# Mutational analysis of a minibinder against a Rap1a immunity protein domain

The target is a Rap1a immunity protein domain-containing protein from Alphaproteobacteria.

Target sequence: MIWPLMIAAIAVAAPAAKPLQGNGYPTEVSADYVLGCMAANGQTQDMLRRCACSIDTIAAVVPFETYEQAETILRMRQATGQAASLFRETPALKDVVDRLRAAQVEADFRCF

Starting binder sequence: MNIIEEIKKHFKLDDDKEEFLETIFDLLSEMLDEAIKNPNYSEAGKEFLKELIKAFGEALVELKKYKAEQ

A model of the two together, with the target as the first chain:
């Protein structure tokens, strides 16, 4: 009498692999950042890795809505020219941009 | 911080500011229209643009009232 001995595969519980996910930002946003970063720094595979490290580092500490708000304020600083001081000096708006800039400085240190 | 109050601190109520406020309002409105069409733009980002548009629109209304009272 042969019973099917299912060898219980002892699944050694490998640590659950994290799902393959980006940094929580939309892919198009991270890709655009990397394109601009590489345009400024170089078009090599090493630079691709460093620029991806940069946006991933930023995303770890800056919520995407804050990143969007900072980008909006930065656009207004350039688009309005004459009112750049308004968007640069208004404390609530300046604080948003300063959070992004602090994260960029950290990313530069870690990734470059 | 009240964005409306901060904007008012940067503007003297006079005729020279009306065109400037209108230009800012129009630029922000265009940015909101672009954000609405962009599926990656967050609802919080759209709300931030709406707050800015509201602030500059209110500054315009106040400036027009001031001019009418001169």
């Amino acid at each position: 009498m042969i019973w099917p001995l299912m060898i219980a595969a002892i699944a050694v519980a490998a640590p659950a692999a994290k799902p393959l996910q980006g940094n929580g930002y939309p892919t198009e946003v991270s890709a655009d950042y990397v394109l601009g970063c590489m345009a400024a720094n170089g078009q090599t595979q090493d630079m691709l890795r460093r620029c991806a490290c940069s946006i991933d580092t930023i995303a770890a500490v800056v919520p995407f809505e804050t990143y969007e708000q900072a980008e909006t304020i930065l656009r207004m600083r350039q688009a309005t020219g004459q009112a750049a001081s308004l968007f640069r000096e208004t404390p609530a708006l300046k604080d948003v941009v300063d959070r992004l800039r602090a994260a960029q400085v950290e990313a530069d240190f870690r990734c470059f | 911080m009240n964005i409306i109050e901060e904007i008012k601190k940067h503007f003297k109520l006079d005729d020279d500011k009306e065109e400037f406020l209108e230009t800012i309002f129009d630029l922000l409105s265009e940015m909101l229209d672009e954000a609405i069409k962009n599926p990656n733009y967050s609802e919080a980002g759209k709300e931030f643009l709406k707050e800015l548009i509201k602030a500059f629109g209110e500054a315009l209304v106040e400036l027009k009232k001031y001019k009418a009272e001169q």

All structures and effects described here are computed predictions, not experimental measurements.

## 1. Position 24

The first variant changes I to S at position 24 of the starting binder, and the predicted result is a gain. In helix 2, I24 rests against target F87, whereas S24 only grazes target M76 and T80. Binder M31 also loses target T72, so the contacts do not explain the improvement. The mutation is carried forward.

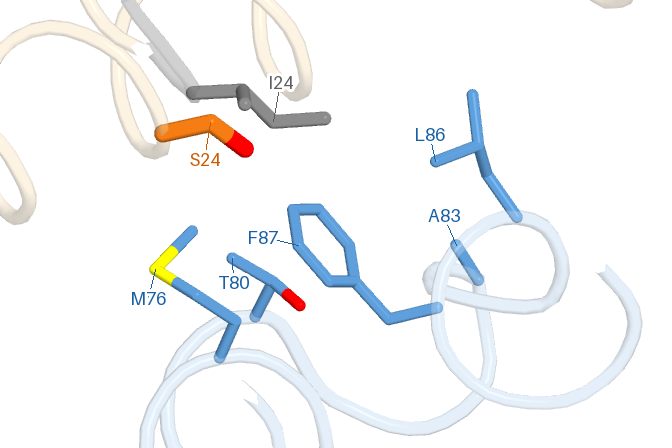
I to S at position 24, with the old side chain in gray, the new one in orange and target M76, T80 and F87 in blue. These views use one predicted model apiece and draw its polar contacts as dashes; only those that persist from model to model count as bonds in the text.

## 2. Positions 41, 44 and 55

With Y to K at position 41, A to K at position 44 and A to V at position 55, one would expect tighter binding than with the best design so far. Loop residue 41 still contacts target E68, and helix 3 residue 44 still contacts target E65. Residue 55 has no lasting target contact in either form. Placing lysines beside two glutamates plausibly improves charge complementarity, although no mutation is tested alone. All three are kept.

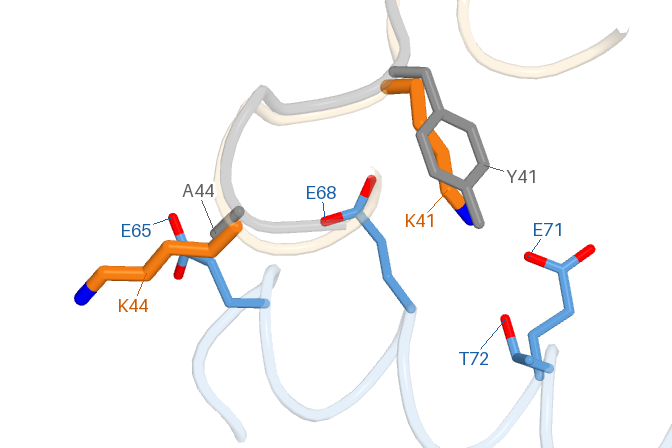
Y to K at position 41 and A to K at position 44, with target E65, E68, E71 and T72.

## 3. Positions 7, 10 and 11

Combining I to V at position 7, H to S at position 10 and F to V at position 11 appears to boost predicted binding. In helix 1, V7 keeps target L93 but gives up L86, while S10 stays against target L86 and hydrogen bonds to T90, which histidine only touched. Loop residue V11 meets target L86 more fully than phenylalanine did, and binder F20 now reaches it too. Smaller side chains may let this region seat more closely. All three are retained.

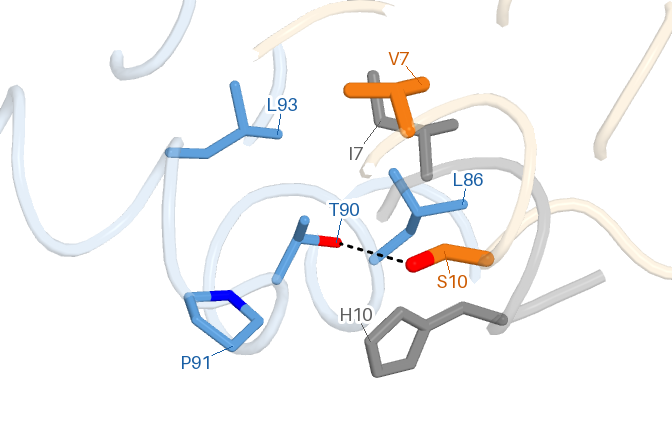
H to S at position 10 and I to V at position 7, with target L86, T90, P91 and L93.

## 4. Positions 3 and 52

When I to E at position 3 and L to S at position 52 are modeled, the complex is strongly destabilized. Beforehand, I3 in helix 1 contacts target A92, and L52 in helix 3 lightly touches target T72 and F87. The variant cannot be placed reliably on the target. A charge beside a nonpolar patch, or poorer packing between the binder's helices, could be responsible. Neither mutation is kept.

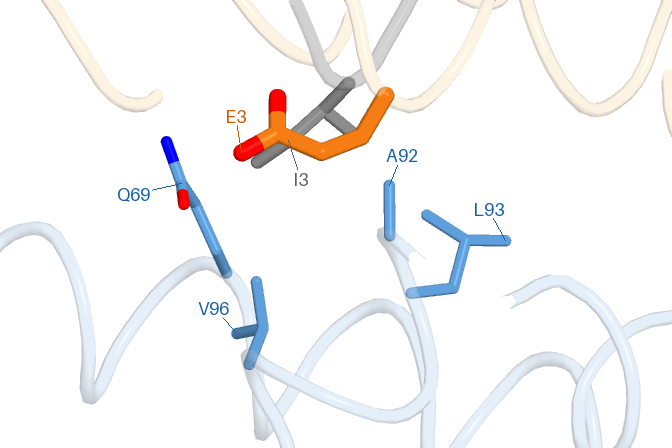
I to E at position 3, with target Q69, A92, L93 and V96.

## 5. Positions 27, 40 and 49

For L to I at position 27, N to E at position 40 and L to I at position 49, the computed verdict is a large loss. Before mutation, binder L27 lies against target M76 and A79, L49 skims target T72, and loop residue N40 contacts target P26 and hydrogen bonds to E28. No dependable binding mode emerges afterward. Repulsion between binder E40 and target E28 is one possible cause. The variant is discarded.

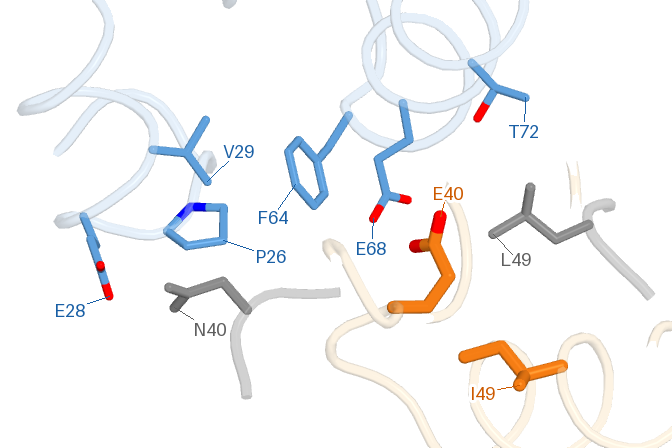
N to E at position 40 and L to I at position 49, overlaid on the earlier design's pose, with target P26, E28 and T72.

## 6. Positions 24, 31 and 48

A variant with S to F at position 24, M to Q at position 31 and F to E at position 48 would be expected to bind far more weakly. In the best design so far, S24 is at the fringe of the interface, M31 lies against target R75 and M76, and F48 covers target Q69 and T72. The new contacts cannot be assigned with confidence. Making two hydrophobic contact residues polar probably hurts, and F24 may add crowding. None is adopted.

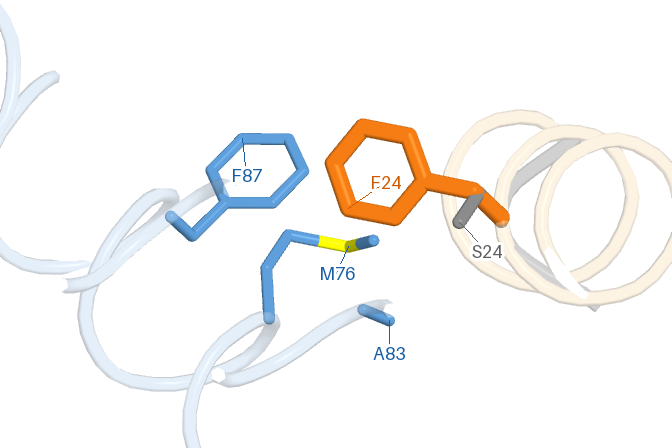
S to F at position 24, overlaid on the earlier design's pose, with target M76, A83 and F87.

## 7. Position 34

In the prediction, E to Q at position 34 appears neutral. E34 in helix 2 forms a salt bridge with target R75, while Q34 makes no persistent target contact. The ion pair therefore seems to contribute little, perhaps because water competes for both charges. The binder keeps E34.

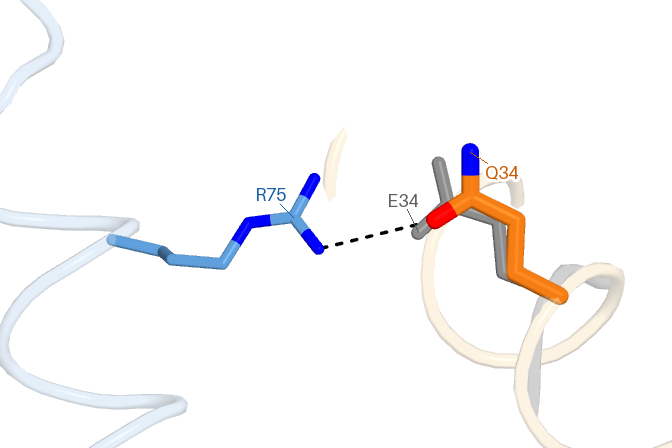
E to Q at position 34, with target R75.

## 8. Positions 17 and 27

Modeling K to N at position 17 with L to I at position 27 stabilizes the complex. Both lie in helix 2. Residue 17 has no regular target partner before or after, I27 preserves the contacts with target M76 and A79, and binder F20 gains target T80. A subtle adjustment of the helix may account for the benefit. Both mutations are carried forward, and the loss in variant 5 now seems more likely to involve position 40 or 49.

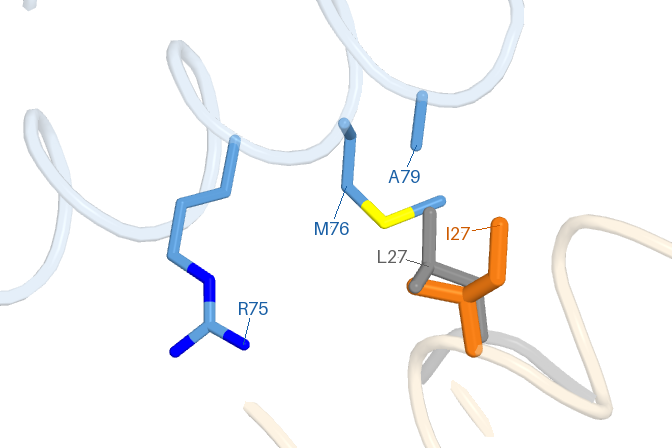
L to I at position 27, with target R75, M76 and A79.

## 9. Position 48

For F to L at position 48, the predicted result is a loss. The ring in helix 3 spans target Q69 and T72, but leucine reaches only Q69, and binder I3 loses target A92. This single mutation suggests that the site needs the breadth of the ring as well as its hydrophobicity. F48 stays.

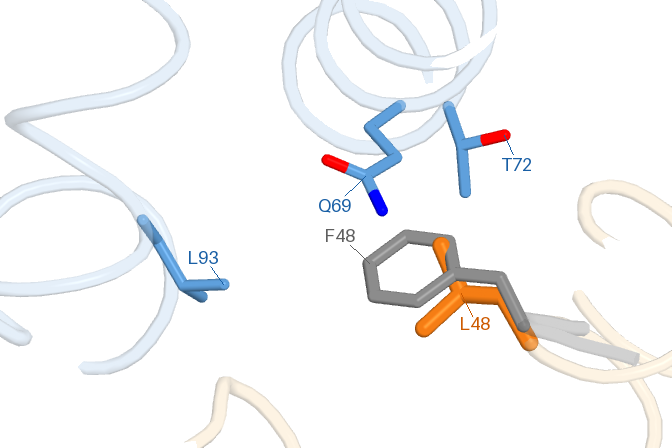
F to L at position 48, with target Q69, T72 and L93.

## 10. Positions 11, 41 and 56

With V to A at position 11, K to S at position 41 and F to Y at position 56, one would expect much weaker binding. Residue 11 only brushes target L86 in either form. S41 retains little of lysine's contact with target E68, and Y56 in helix 3 keeps target F87 but loses L86. New contacts with target A83, P91 and L93 do not compensate. The lost charge and a hydroxyl beside a nonpolar patch are both plausible causes. The variant is dropped.

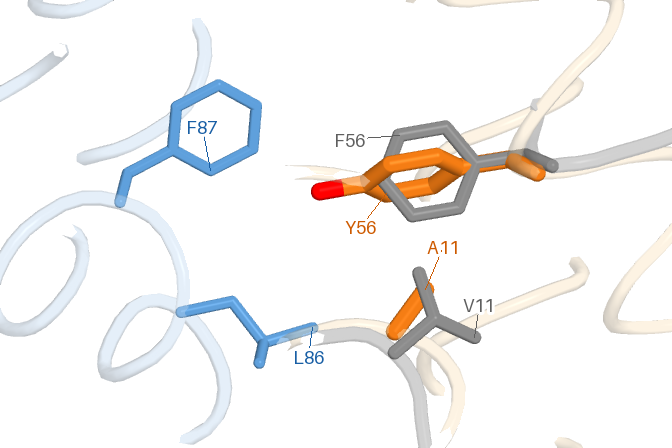
F to Y at position 56 and V to A at position 11, with target L86 and F87.

## 11. Positions 7, 20 and 42

Together, V to T at position 7, F to Q at position 20 and S to N at position 42 appear to compromise predicted binding severely. T7 loosens the contact with target L93. Q20 trades target T80, A84, L86 and F87 for A83 and a hydrogen bond to the Q82 backbone. In the loop, N42 touches target F64 but lacks serine's hydrogen bonds to target E68, while binder N40 and K41 lose their packing on target P26 and E68. Disruption of this loop may explain much of the loss. None is kept.

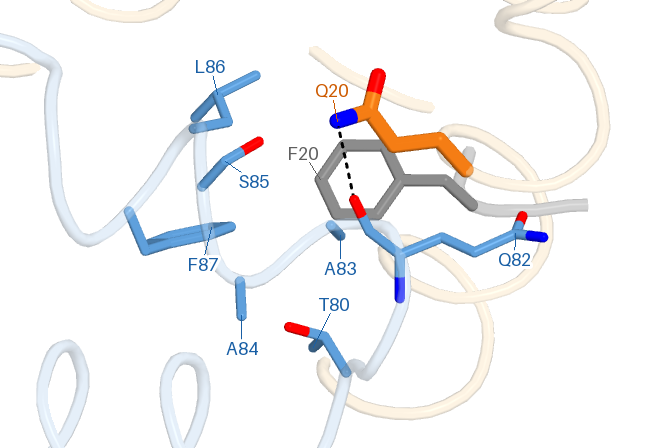
F to Q at position 20, with target T80, Q82, A83, A84, L86 and F87.

## 12. Positions 20, 34 and 44

When F to M at position 20, E to D at position 34 and K to H at position 44 are modeled, the stability of the complex is essentially unaffected. M20 keeps target L86 and otherwise shifts to Q82 and A83. D34 loses the salt bridge to target R75, and H44 contacts target E65 and Q69 without lysine's salt bridge to E65. Binder I27 also loses target A79. Neither ion pair seems essential, although opposing effects could cancel. The best design so far is unchanged.

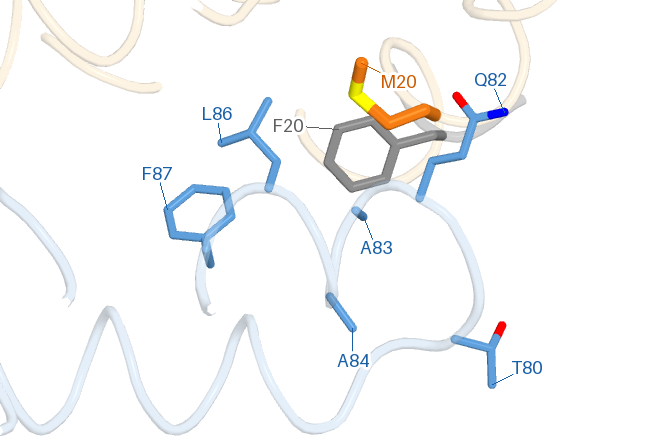
F to M at position 20, with target Q82, A83, L86 and F87.

## 13. Positions 41, 49 and 56

For K to M at position 41, L to S at position 49 and F to K at position 56, the computed verdict is a large loss. Binder K41 previously met target E68, L49 grazed target T72, and F56 sat against target L86 and F87. The variant's placement is too uncertain to interpret. Lysine is probably a poor match for that hydrophobic pair, and S49 may weaken the binder's core. The variant is set aside.

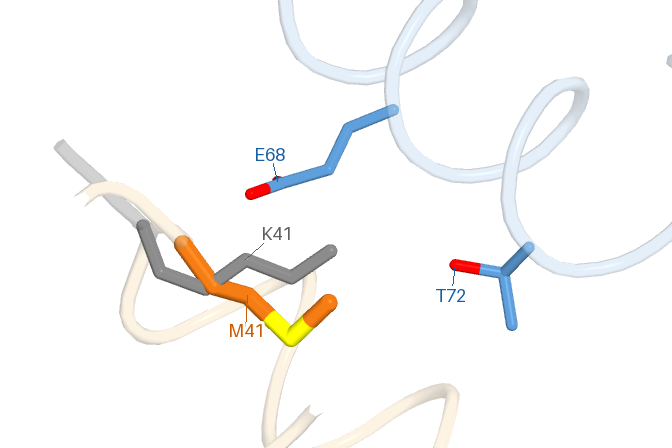
K to M at position 41, with target E68 and T72.

## 14. Positions 31 and 56

A variant carrying M to V at position 31 and F to Y at position 56 is expected to bind far more weakly. The shorter V31 in helix 2 keeps target R75 but misses M76, and Y56 again loses target L86. In helix 1, E6 loses its hydrogen bond to target A92, and S10 loses target L86 and T90. The parallel with variant 10 casts suspicion on tyrosine without isolating it. Neither mutation is retained.

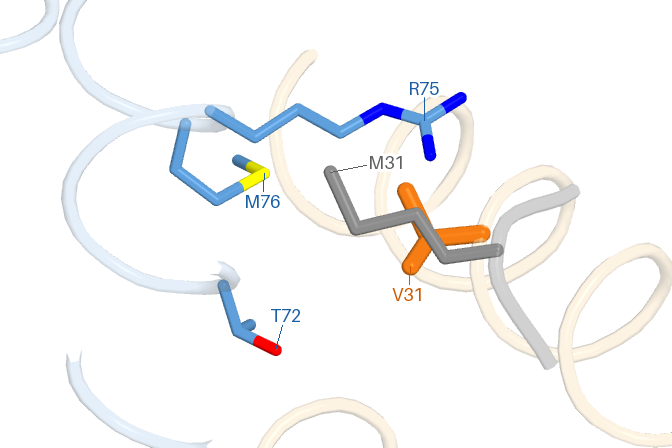
M to V at position 31, with target T72, R75 and M76.

## 15. Positions 6, 20 and 66

The combination of E to S at position 6, F to L at position 20 and Y to K at position 66 appears neutral for predicted binding. S6 gives up the hydrogen bond to the target A92 backbone, L20 shifts to target Q82 and A83, and residue 66 in helix 3 remains without a stable target contact. Binder I3 gains target V96, and S10 moves its packing from target L86 to T90, which may offset the losses. None is carried forward.

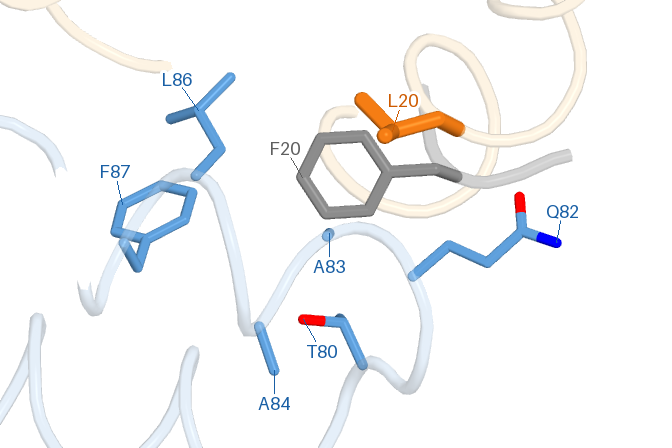
F to L at position 20, with target T80, Q82, A83, L86 and F87.

## 16. Positions 6, 20 and 40

Modeling E to S at position 6, F to L at position 20 and N to S at position 40 leaves the complex about as stable. S6 only skims target T90, P91 and A92, and L20 retains just target T80. S40 reproduces asparagine's contact with target P26 and hydrogen bond to E28, suggesting that either small polar residue serves. Binder S24 gains target F87 and S42 gains target F64, while I3 loses target A92. The variant is not adopted.

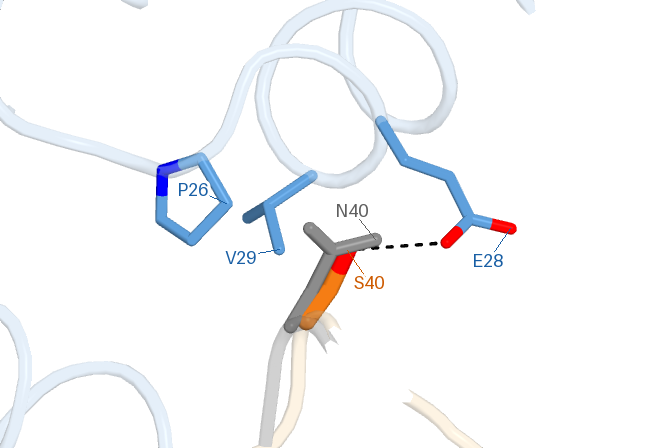
N to S at position 40, with target P26, E28 and V29.

## Final design and target preferences

The best design overall is variant 8, which includes the mutations of variants 1, 2 and 3 and is predicted to bind far better than the starting binder.

Final binder sequence: MNIIEEVKKSVKLDDDNEEFLETSFDILSEMLDEAIKNPNKSEKGKEFLKELIKVFGEALVELKKYKAEQ

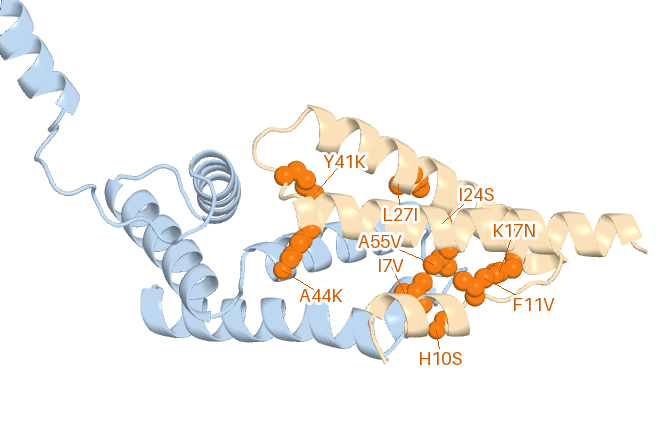
The final complex, with the target in pale blue, the binder in pale orange and side chains that differ from the start as orange spheres.

The predictions favor a hydrophobic binder face, with F48 over target Q69 and T72, F56 against target L86 and F87, I27, L28 and M31 around target M76, and I3 and V7 by target A92 and L93. Of these, only F48 is tested alone. Position 20 appears to accept F, M or L, and small residues seem to suit positions 10, 11 and 24.

Beside the target's acidic E28, E65 and E68, the predictions favor N or S at binder position 40, a hydrogen-bonding serine at 42 and lysines at 41 and 44, although histidine seems tolerated at 44. The salt bridge to target R75 appears dispensable.

The predictions argue against shrinking binder F48 to leucine. On the less direct evidence of combined mutations, they also disfavor charges at positions 3, 48 and 56, tyrosine at 56, glutamate at 40, replacing K41 or S42, shortening M31, and polar residues at 7, 20, 31, 49 and 52.